# Side-chain edits in an antibody Fv modelled against uroporphyrin-III C-methyltransferase

The site on uroporphyrin-III C-methyltransferase posed a mixed chemical problem. Aromatic and aliphatic side chains lay among lysines and aspartates, so a binder had to cover nonpolar surface while accommodating charges of both signs. All structures and effects described here came from computational prediction, and none was confirmed by experiment.

Target sequence: MEHGIRIERVYSLAPGETGYRILVDRLWPRGISKAKLALDFWAKDLAPTPELRKWFSHRADRFEEFQTRYLAQLDAYDGANNFCTMCSDVLRNHDVLLLYAAKDEHNNQAVVLQAWLRQRLHR

Starting Fv: VH: EVQLVESGGGLVQPGGSLRLSCAASGFTFPPVSMTWVRQAPGKGLEWIGYIDLVLGPAYYASWAKSRSTISRDTSKNTVYLQMGSLRAEDMAVYYCARPVKAKISFMDAWGQGTTVTVSS VL: AIRMTQSPSSFSASTGDRVTITCQASESIDDSLSWYQQKPGKAPKLLIYYTDSLESGVPSRFSGSGSGTDFTLTISSLQPEDFATYYCAQEDDGDDDSVVFGGGTKVEIK

This is the structural model for those sequences.
Amino acid sequence: MEHGIRIERVYSLAPGETGYRILVDRLWPRGISKAKLALDFWAKDLAPTPELRKWFSHRADRFEEFQTRYLAQLDAYDGANNFCTMCSDVLRNHDVLLLYAAKDEHNNQAVVLQAWLRQRLHR
Amino acid sequence: EVQLVESGGGLVQPGGSLRLSCAASGFTFPPVSMTWVRQAPGKGLEWIGYIDLVLGPAYYASWAKSRSTISRDTSKNTVYLQMGSLRAEDMAVYYCARPVKAKISFMDAWGQGTTVTVSS
Amino acid sequence: AIRMTQSPSSFSASTGDRVTITCQASESIDDSLSWYQQKPGKAPKLLIYYTDSLESGVPSRFSGSGSGTDFTLTISSLQPEDFATYYCAQEDDGDDDSVVFGGGTKVEIK
């Protein structure tokens, strides 16, 4: 059985939802219990830089350029190969579940990371 | 079963340095981080720092930051602790420990420790 | 940085006693608090994580509770193998100074 890379907003996560849980936010989401989230890996250093996040400011009209800049960040990051290897190992037996806090479910960093990771793992 | 093995302890002189290794084996998934903790004779546990083994950054207790380096060899599942400017208070058993559940303070596996003795 | 004050520092108890050990944080913290047991010459062993969750293989006589600044480890009926030193540890979301241990509580046989 082949496992996939999924995205969920932390505030919409169903009780008991399966998958290896990776948070892609630099700051911990407000009002979310750490015990209830049951995070497997906090990828805060892989999240957009504070400068990029502040510039983007969740503006949908900036998402196309945000995507370009964030992909460049991911491509240049020394830890990128190790992250891909970890995710590949997880995907042998579990889904990878990318978690984010942003309200916009279409224009956020997790969407960009999902696409980037799928391309790097040929999925 | 996960095993963590520290090595590199021994006798050092004041002002000298240490370089300790932590080798990990027996895991289903490679560790995503590793922590160093020490314990002076008759004293409590003291956190030194940790390294994110996936993304690479290391972080330290304020007292250790200026003279410590935590690093890794990605090809060997091995983590290192280097500490310079050693003093008598650095005499301790040094442990590595594996954090779990994305929490660096939830360490479910520990090594046996390696002893560093600082000569007087 | 947050300081953890553990009390008592030591005490004597008998097999069968109910034992309570406390940790007090210098400021309010979330539920990222853990408890460790350490026997002489051995590495620490994780007992409880997230304040009240038992680690696998830990006997049910151990329990944790607390919130805010006050946290408690309880052993409902002390067994011979429970004479040890116990440590709490807290974690914040900071990069440096992210873990602080309590000073430890030594439980000795009366």

HC and LC denote the binder's heavy and light chains, numbered sequentially along each chain rather than by an antibody convention. Each step modified the reference, the best design up to that point.

## 1. HC Leu55Tyr

After HC Leu55Tyr, the binder was predicted to hold the target more loosely than the starting design did. In CDR-H2, the leucine had rested against target Phe41, Ala43, Asp45 and Tyr77, with its backbone hydrogen-bonded to Tyr77. Tyrosine kept only the Tyr77 packing, suggesting that its rigid ring fitted this recess poorly. Leucine was retained.

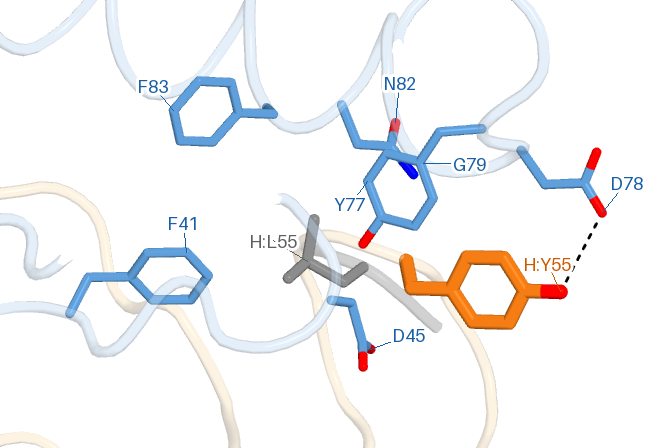
HC Leu55Tyr near target Phe41, Asp45, Tyr77 and Phe83, with the old side chain gray, the new one orange and target residues blue. Throughout, dashed lines are the polar contacts of just the one model drawn; the discussion ignores those that don't recur across predictions.

## 2. HC Pro30Ser and Asp52Asn

Together, HC Pro30Ser and Asp52Asn improved predicted binding. In CDR-H1, proline had grazed target Asp89, and serine made no persistent contact. In CDR-H2, asparagine lay against target Phe41 as aspartate had, while HC Phe29 left target Val90 and His94. A neutral amide may be cheaper to bury beside an aromatic ring than a carboxylate, but neither edit was tested alone. Both entered the reference.

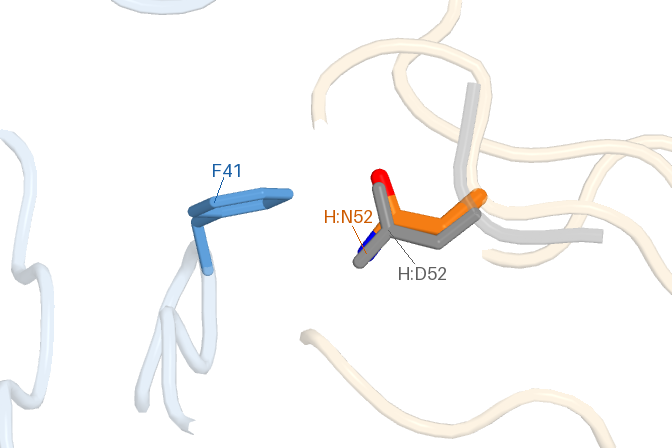
HC Asp52Asn beside target Phe41.

## 3. LC Asp93Val

The LC Asp93Val variant showed poorer predicted binding. This CDR-L3 aspartate had formed a salt bridge with target Lys34, packed against Trp42 and hydrogen-bonded through its backbone to Lys44. Valine preserved only the Trp42 contact, and the salt bridge to target Lys44 passed from LC Asp95 to LC Asp97. A nonpolar side chain seemed ill suited to these cationic surroundings, and the edit was dropped.

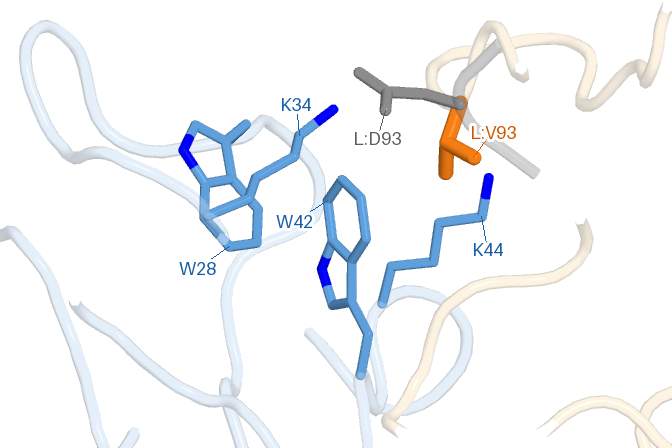
LC Asp93Val among target Trp28, Lys34, Trp42 and Lys44.

## 4. HC Leu55Val and LC Asp31Ser

The binder bearing HC Leu55Val and LC Asp31Ser was predicted to stick far worse than the reference. Leu55 had by then also reached target Leu46 and Phe83, whereas Asp31 in CDR-L1 only skimmed target Ser33, Lys34 and Ala35. The variant could not be placed reliably, so its contacts were unknown. Valine may have been too short for the recess, though the serine could have contributed. Neither edit was kept.

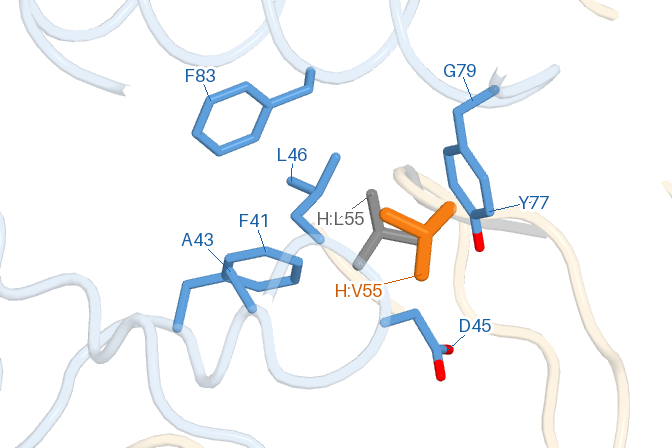
HC Leu55Val with target Phe41, Ala43, Leu46, Tyr77 and Phe83.

## 5. HC Leu55Ile and LC Tyr50Asn

With HC Leu55Ile and LC Tyr50Asn, the modelled complex appeared less stable than the reference. Isoleucine reproduced the leucine's contacts. In CDR-L2, tyrosine had covered target Lys34 and Ala35 and hydrogen-bonded to the Lys34 backbone, but asparagine touched only Ala35. LC Asp93 also left target Trp42, and HC Ala102 left Asp40. These losses pointed tentatively to the missing ring, without clearing isoleucine. The pair was discarded.

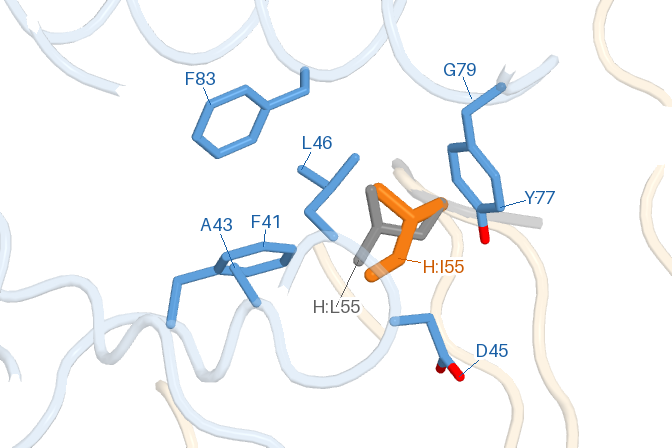
HC Leu55Ile with target Phe41, Ala43, Leu46, Tyr77 and Phe83.

## 6. LC Asp93Leu

When the binder was modified through LC Asp93Leu, its predicted affinity fell. Like valine, leucine stayed against target Trp42 but lost the Lys34 salt bridge and the backbone hydrogen bond to Lys44. LC Asp95 again parted from target Lys44. The similar behavior of both shapes implied that polarity mattered more here than nonpolar bulk. Aspartate remained.

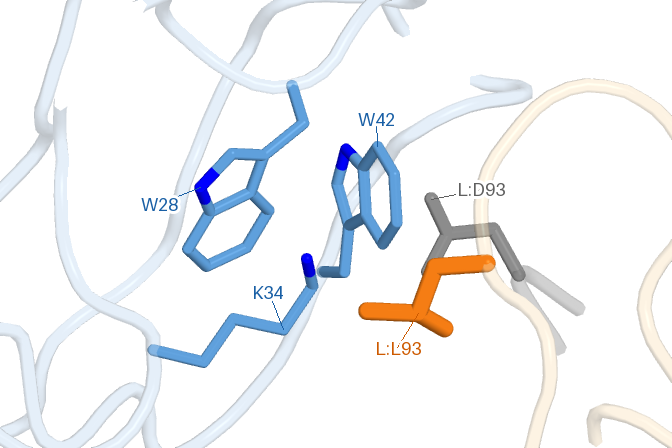
LC Asp93Leu near target Trp28, Lys34 and Trp42.

## 7. HC Phe29Tyr and Val54Gly

After HC Phe29Tyr and Val54Gly, the binder was expected to hold on far more loosely than the reference. Phe29 had touched target Asp89. Val54 in CDR-H2 had nestled among target Phe41, Asn82, Phe83 and Met86, its backbone hydrogen-bonded to Asn82. No trustworthy arrangement of the complex emerged. Glycine plausibly emptied a hydrophobic contact and loosened the loop, although its effect was not isolated. Both edits were dropped.

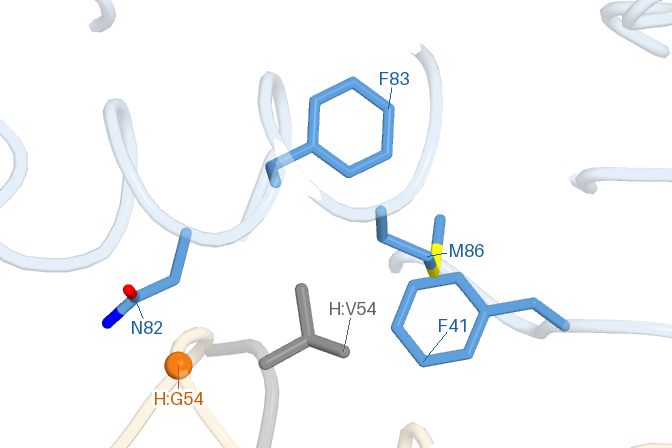
HC Val54Gly with target Phe41, Asn82, Phe83 and Met86.

## 8. HC Val32Pro

HC Val32Pro reduced computed binding relative to the reference. The CDR-H1 valine had contacted target Phe41 and Met86, whereas proline reached only Phe41. Proline also restricts the backbone and removes its amide hydrogen, which may have mattered more than the lost contact. Valine stayed in place.

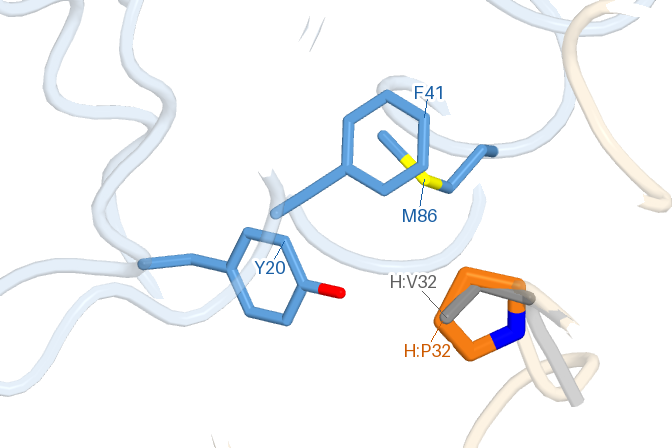
HC Val32Pro near target Tyr20, Phe41 and Met86.

## 9. HC Phe29Ser and Val32Thr

The variant with HC Phe29Ser and Val32Thr showed better predicted binding. Serine gave up the phenylalanine's contact with target Asp89, threonine kept Phe41 but not Met86, and HC Asn52 eased away from Phe41. Contacts alone therefore did not explain the gain, which could not be assigned to either edit. Threonine retained valine's branched shape and ordinary backbone, consistent with proline's difficulty having been conformational. Both edits were carried forward.

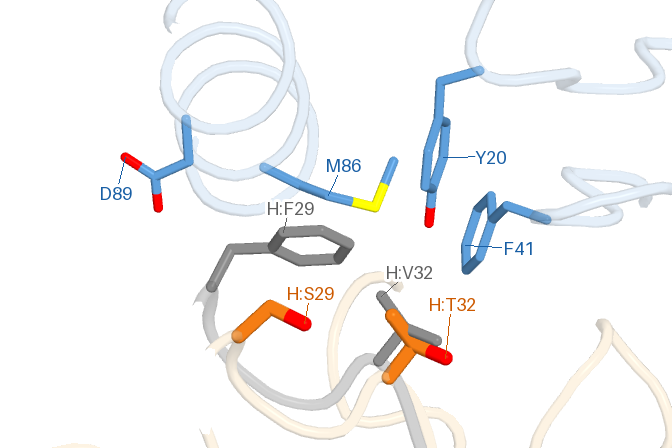
HC Val32Thr and Phe29Ser with target Tyr20, Phe41, Met86 and Asp89.

## 10. LC Asp95Gly

The binder bearing LC Asp95Gly was predicted to stick about as well as the reference. The CDR-L3 aspartate had paired with target Lys44, and glycine made no lasting contact. This salt bridge apparently contributed little, perhaps because water competed for both charges. Its loss was thus unlikely to explain the results at LC position 93. The reference was unchanged.

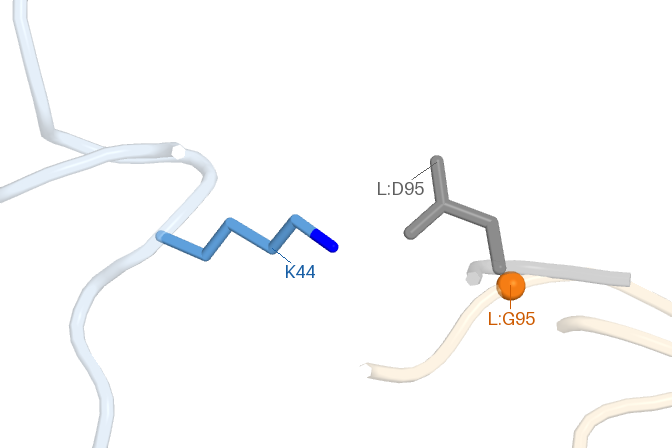
LC Asp95Gly beside target Lys44.

## 11. HC Asn52Gly and Ala102Met

Carrying HC Asn52Gly and Ala102Met, the modelled complex appeared far less stable than the reference. Asn52 had only brushed target Phe41, while Ala102 in CDR-H3 had sat against target Leu39, Asp40 and Phe41. The variant's position on the target was too uncertain for contacts to be read. Methionine may have overfilled a close-fitting site, or glycine may have destabilized CDR-H2. Neither edit was adopted.

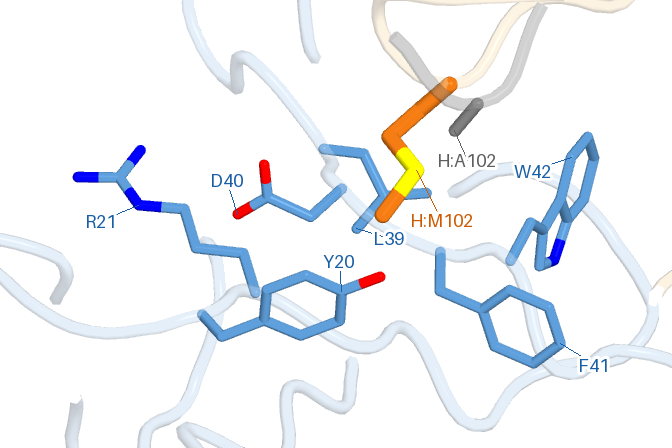
HC Ala102Met near target Leu39, Asp40, Phe41 and Trp42, with the variant superimposed on the earlier design's pose.

## 12. HC Lys103Glu

With the binder modified through HC Lys103Glu, predicted affinity rose. The CDR-H3 lysine had held its positive charge close to target Lys34. Glutamate made only glancing contact there, so relief of repulsion was a likelier cause than direct pairing. HC Lys101 gained a salt bridge with target Asp40, and HC Asn52 returned to Phe41. Meanwhile, HC Ala102 lost its packing against target Asp40 and LC Asp93 its bridge to Lys34, which was evidently dispensable in this setting. The edit joined the reference.

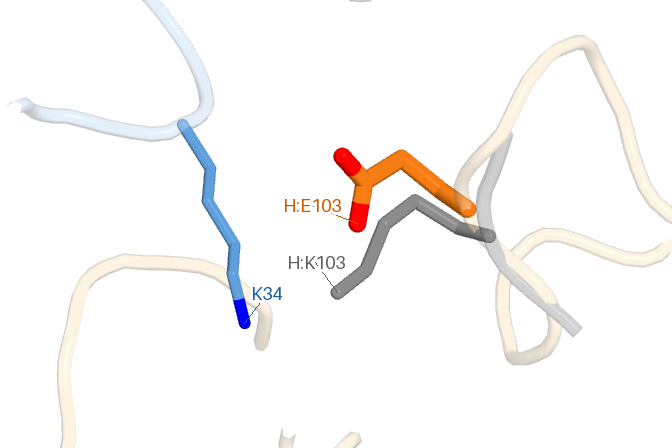
HC Lys103Glu beside target Lys34.

## 13. LC Tyr50Thr

After LC Tyr50Thr, the binder was predicted to grip more loosely than the reference. Threonine touched target Lys34 and Ala35, as tyrosine had, but LC Asp31 exchanged its hydrogen bond to target Ser33 for simple packing. The smaller side chain probably covered the same residues less fully than a broad ring. Tyrosine was retained.

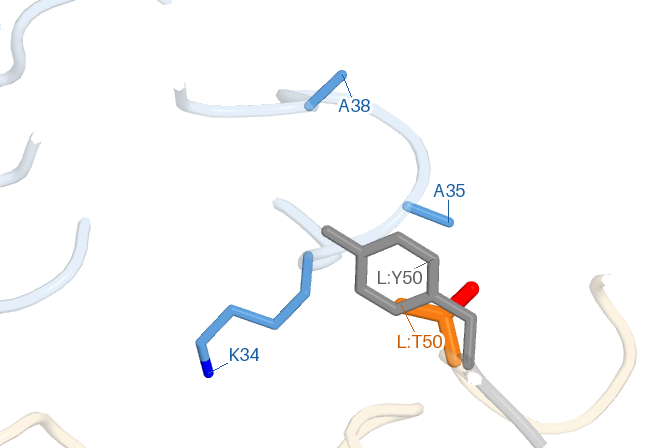
LC Tyr50Thr with target Lys34, Ala35 and Ala38.

## 14. HC Val54His and Glu103Tyr

HC Val54His and Glu103Tyr together sharply reduced predicted binding. Histidine kept target Phe41 and Met86 but lost Phe83 and Asn82, including the backbone hydrogen bond. Unlike glutamate, tyrosine packed against target Trp28 and Lys34 and hydrogen-bonded to the backbones of Lys34 and Leu39. LC Asp93 also regained its bridge to target Lys34. A poor fit of the polar imidazole may have outweighed these gains, but the edits were not separated. Both were discarded.

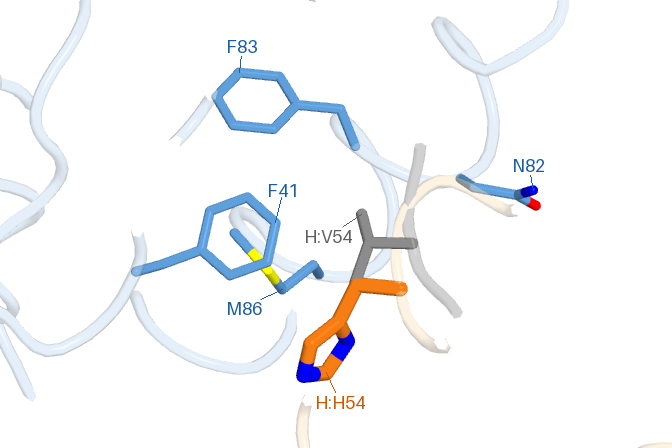
HC Val54His with target Phe41, Asn82, Phe83 and Met86.

## 15. LC Tyr50Glu

The LC Tyr50Glu variant showed much poorer predicted binding. Glutamate kept target Ala35 but lost the tyrosine's packing against Lys34, and LC Asp30 lost its salt bridge to that lysine. Together with the asparagine and threonine variants, this suggested that the position needed a ring along the lysine's aliphatic stem. Another carboxylate may also have repelled the binder's nearby acids. The edit was not kept.

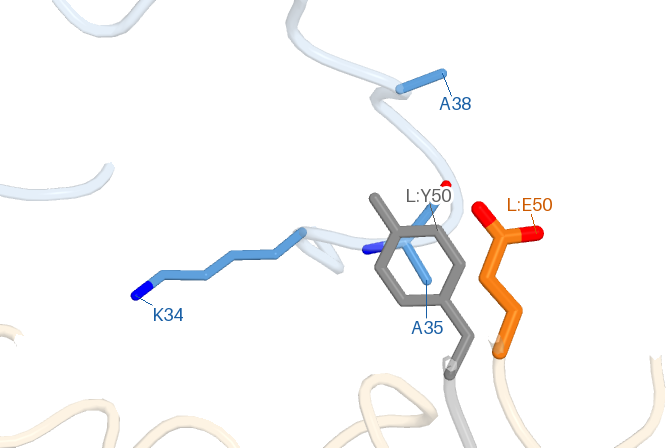
LC Tyr50Glu with target Lys34, Ala35 and Ala38.

## Final design and preferences of the site

The best design came from step 12 and carried HC Phe29Ser, Pro30Ser, Val32Thr, Asp52Asn and Lys103Glu, with LC unchanged. It was predicted to bind far better than the starting Fv, through a confidently modelled interface.

Final Fv: VH: EVQLVESGGGLVQPGGSLRLSCAASGFTSSPTSMTWVRQAPGKGLEWIGYINLVLGPAYYASWAKSRSTISRDTSKNTVYLQMGSLRAEDMAVYYCARPVKAEISFMDAWGQGTTVTVSS VL: AIRMTQSPSSFSASTGDRVTITCQASESIDDSLSWYQQKPGKAPKLLIYYTDSLESGVPSRFSGSGSGTDFTLTISSLQPEDFATYYCAQEDDGDDDSVVFGGGTKVEIK

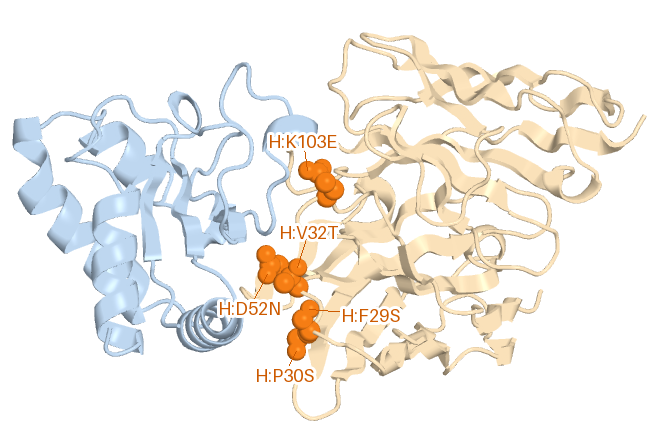
The whole final complex, with the target pale blue, the binder pale orange and side chains differing from the start shown as orange spheres.

The predictions favored compact side chains around target Phe41: aliphatic HC Val54 and Leu55 reaching toward Phe83 and Tyr77, small HC Ala102, and neutral HC Thr32 and Asn52. Small polar residues served at HC positions 29 and 30. Of these preferences, only that for Leu55 over tyrosine rested on a single edit.

Around target Lys34, they favored an aromatic ring at LC position 50, aspartate at LC position 93, and glutamate over lysine at HC position 103. LC Asp30 and HC Lys101 supplied salt bridges to target Lys34 and Asp40, while the bridge from LC Asp95 appeared optional.

The predictions argued against positive charge facing target Lys34, aliphatic residues at LC position 93, small or acidic replacements for LC Tyr50, proline at HC position 32 and tyrosine at HC position 55. Less certainly, they disfavored glycine or histidine at HC position 54 and added bulk at HC position 102.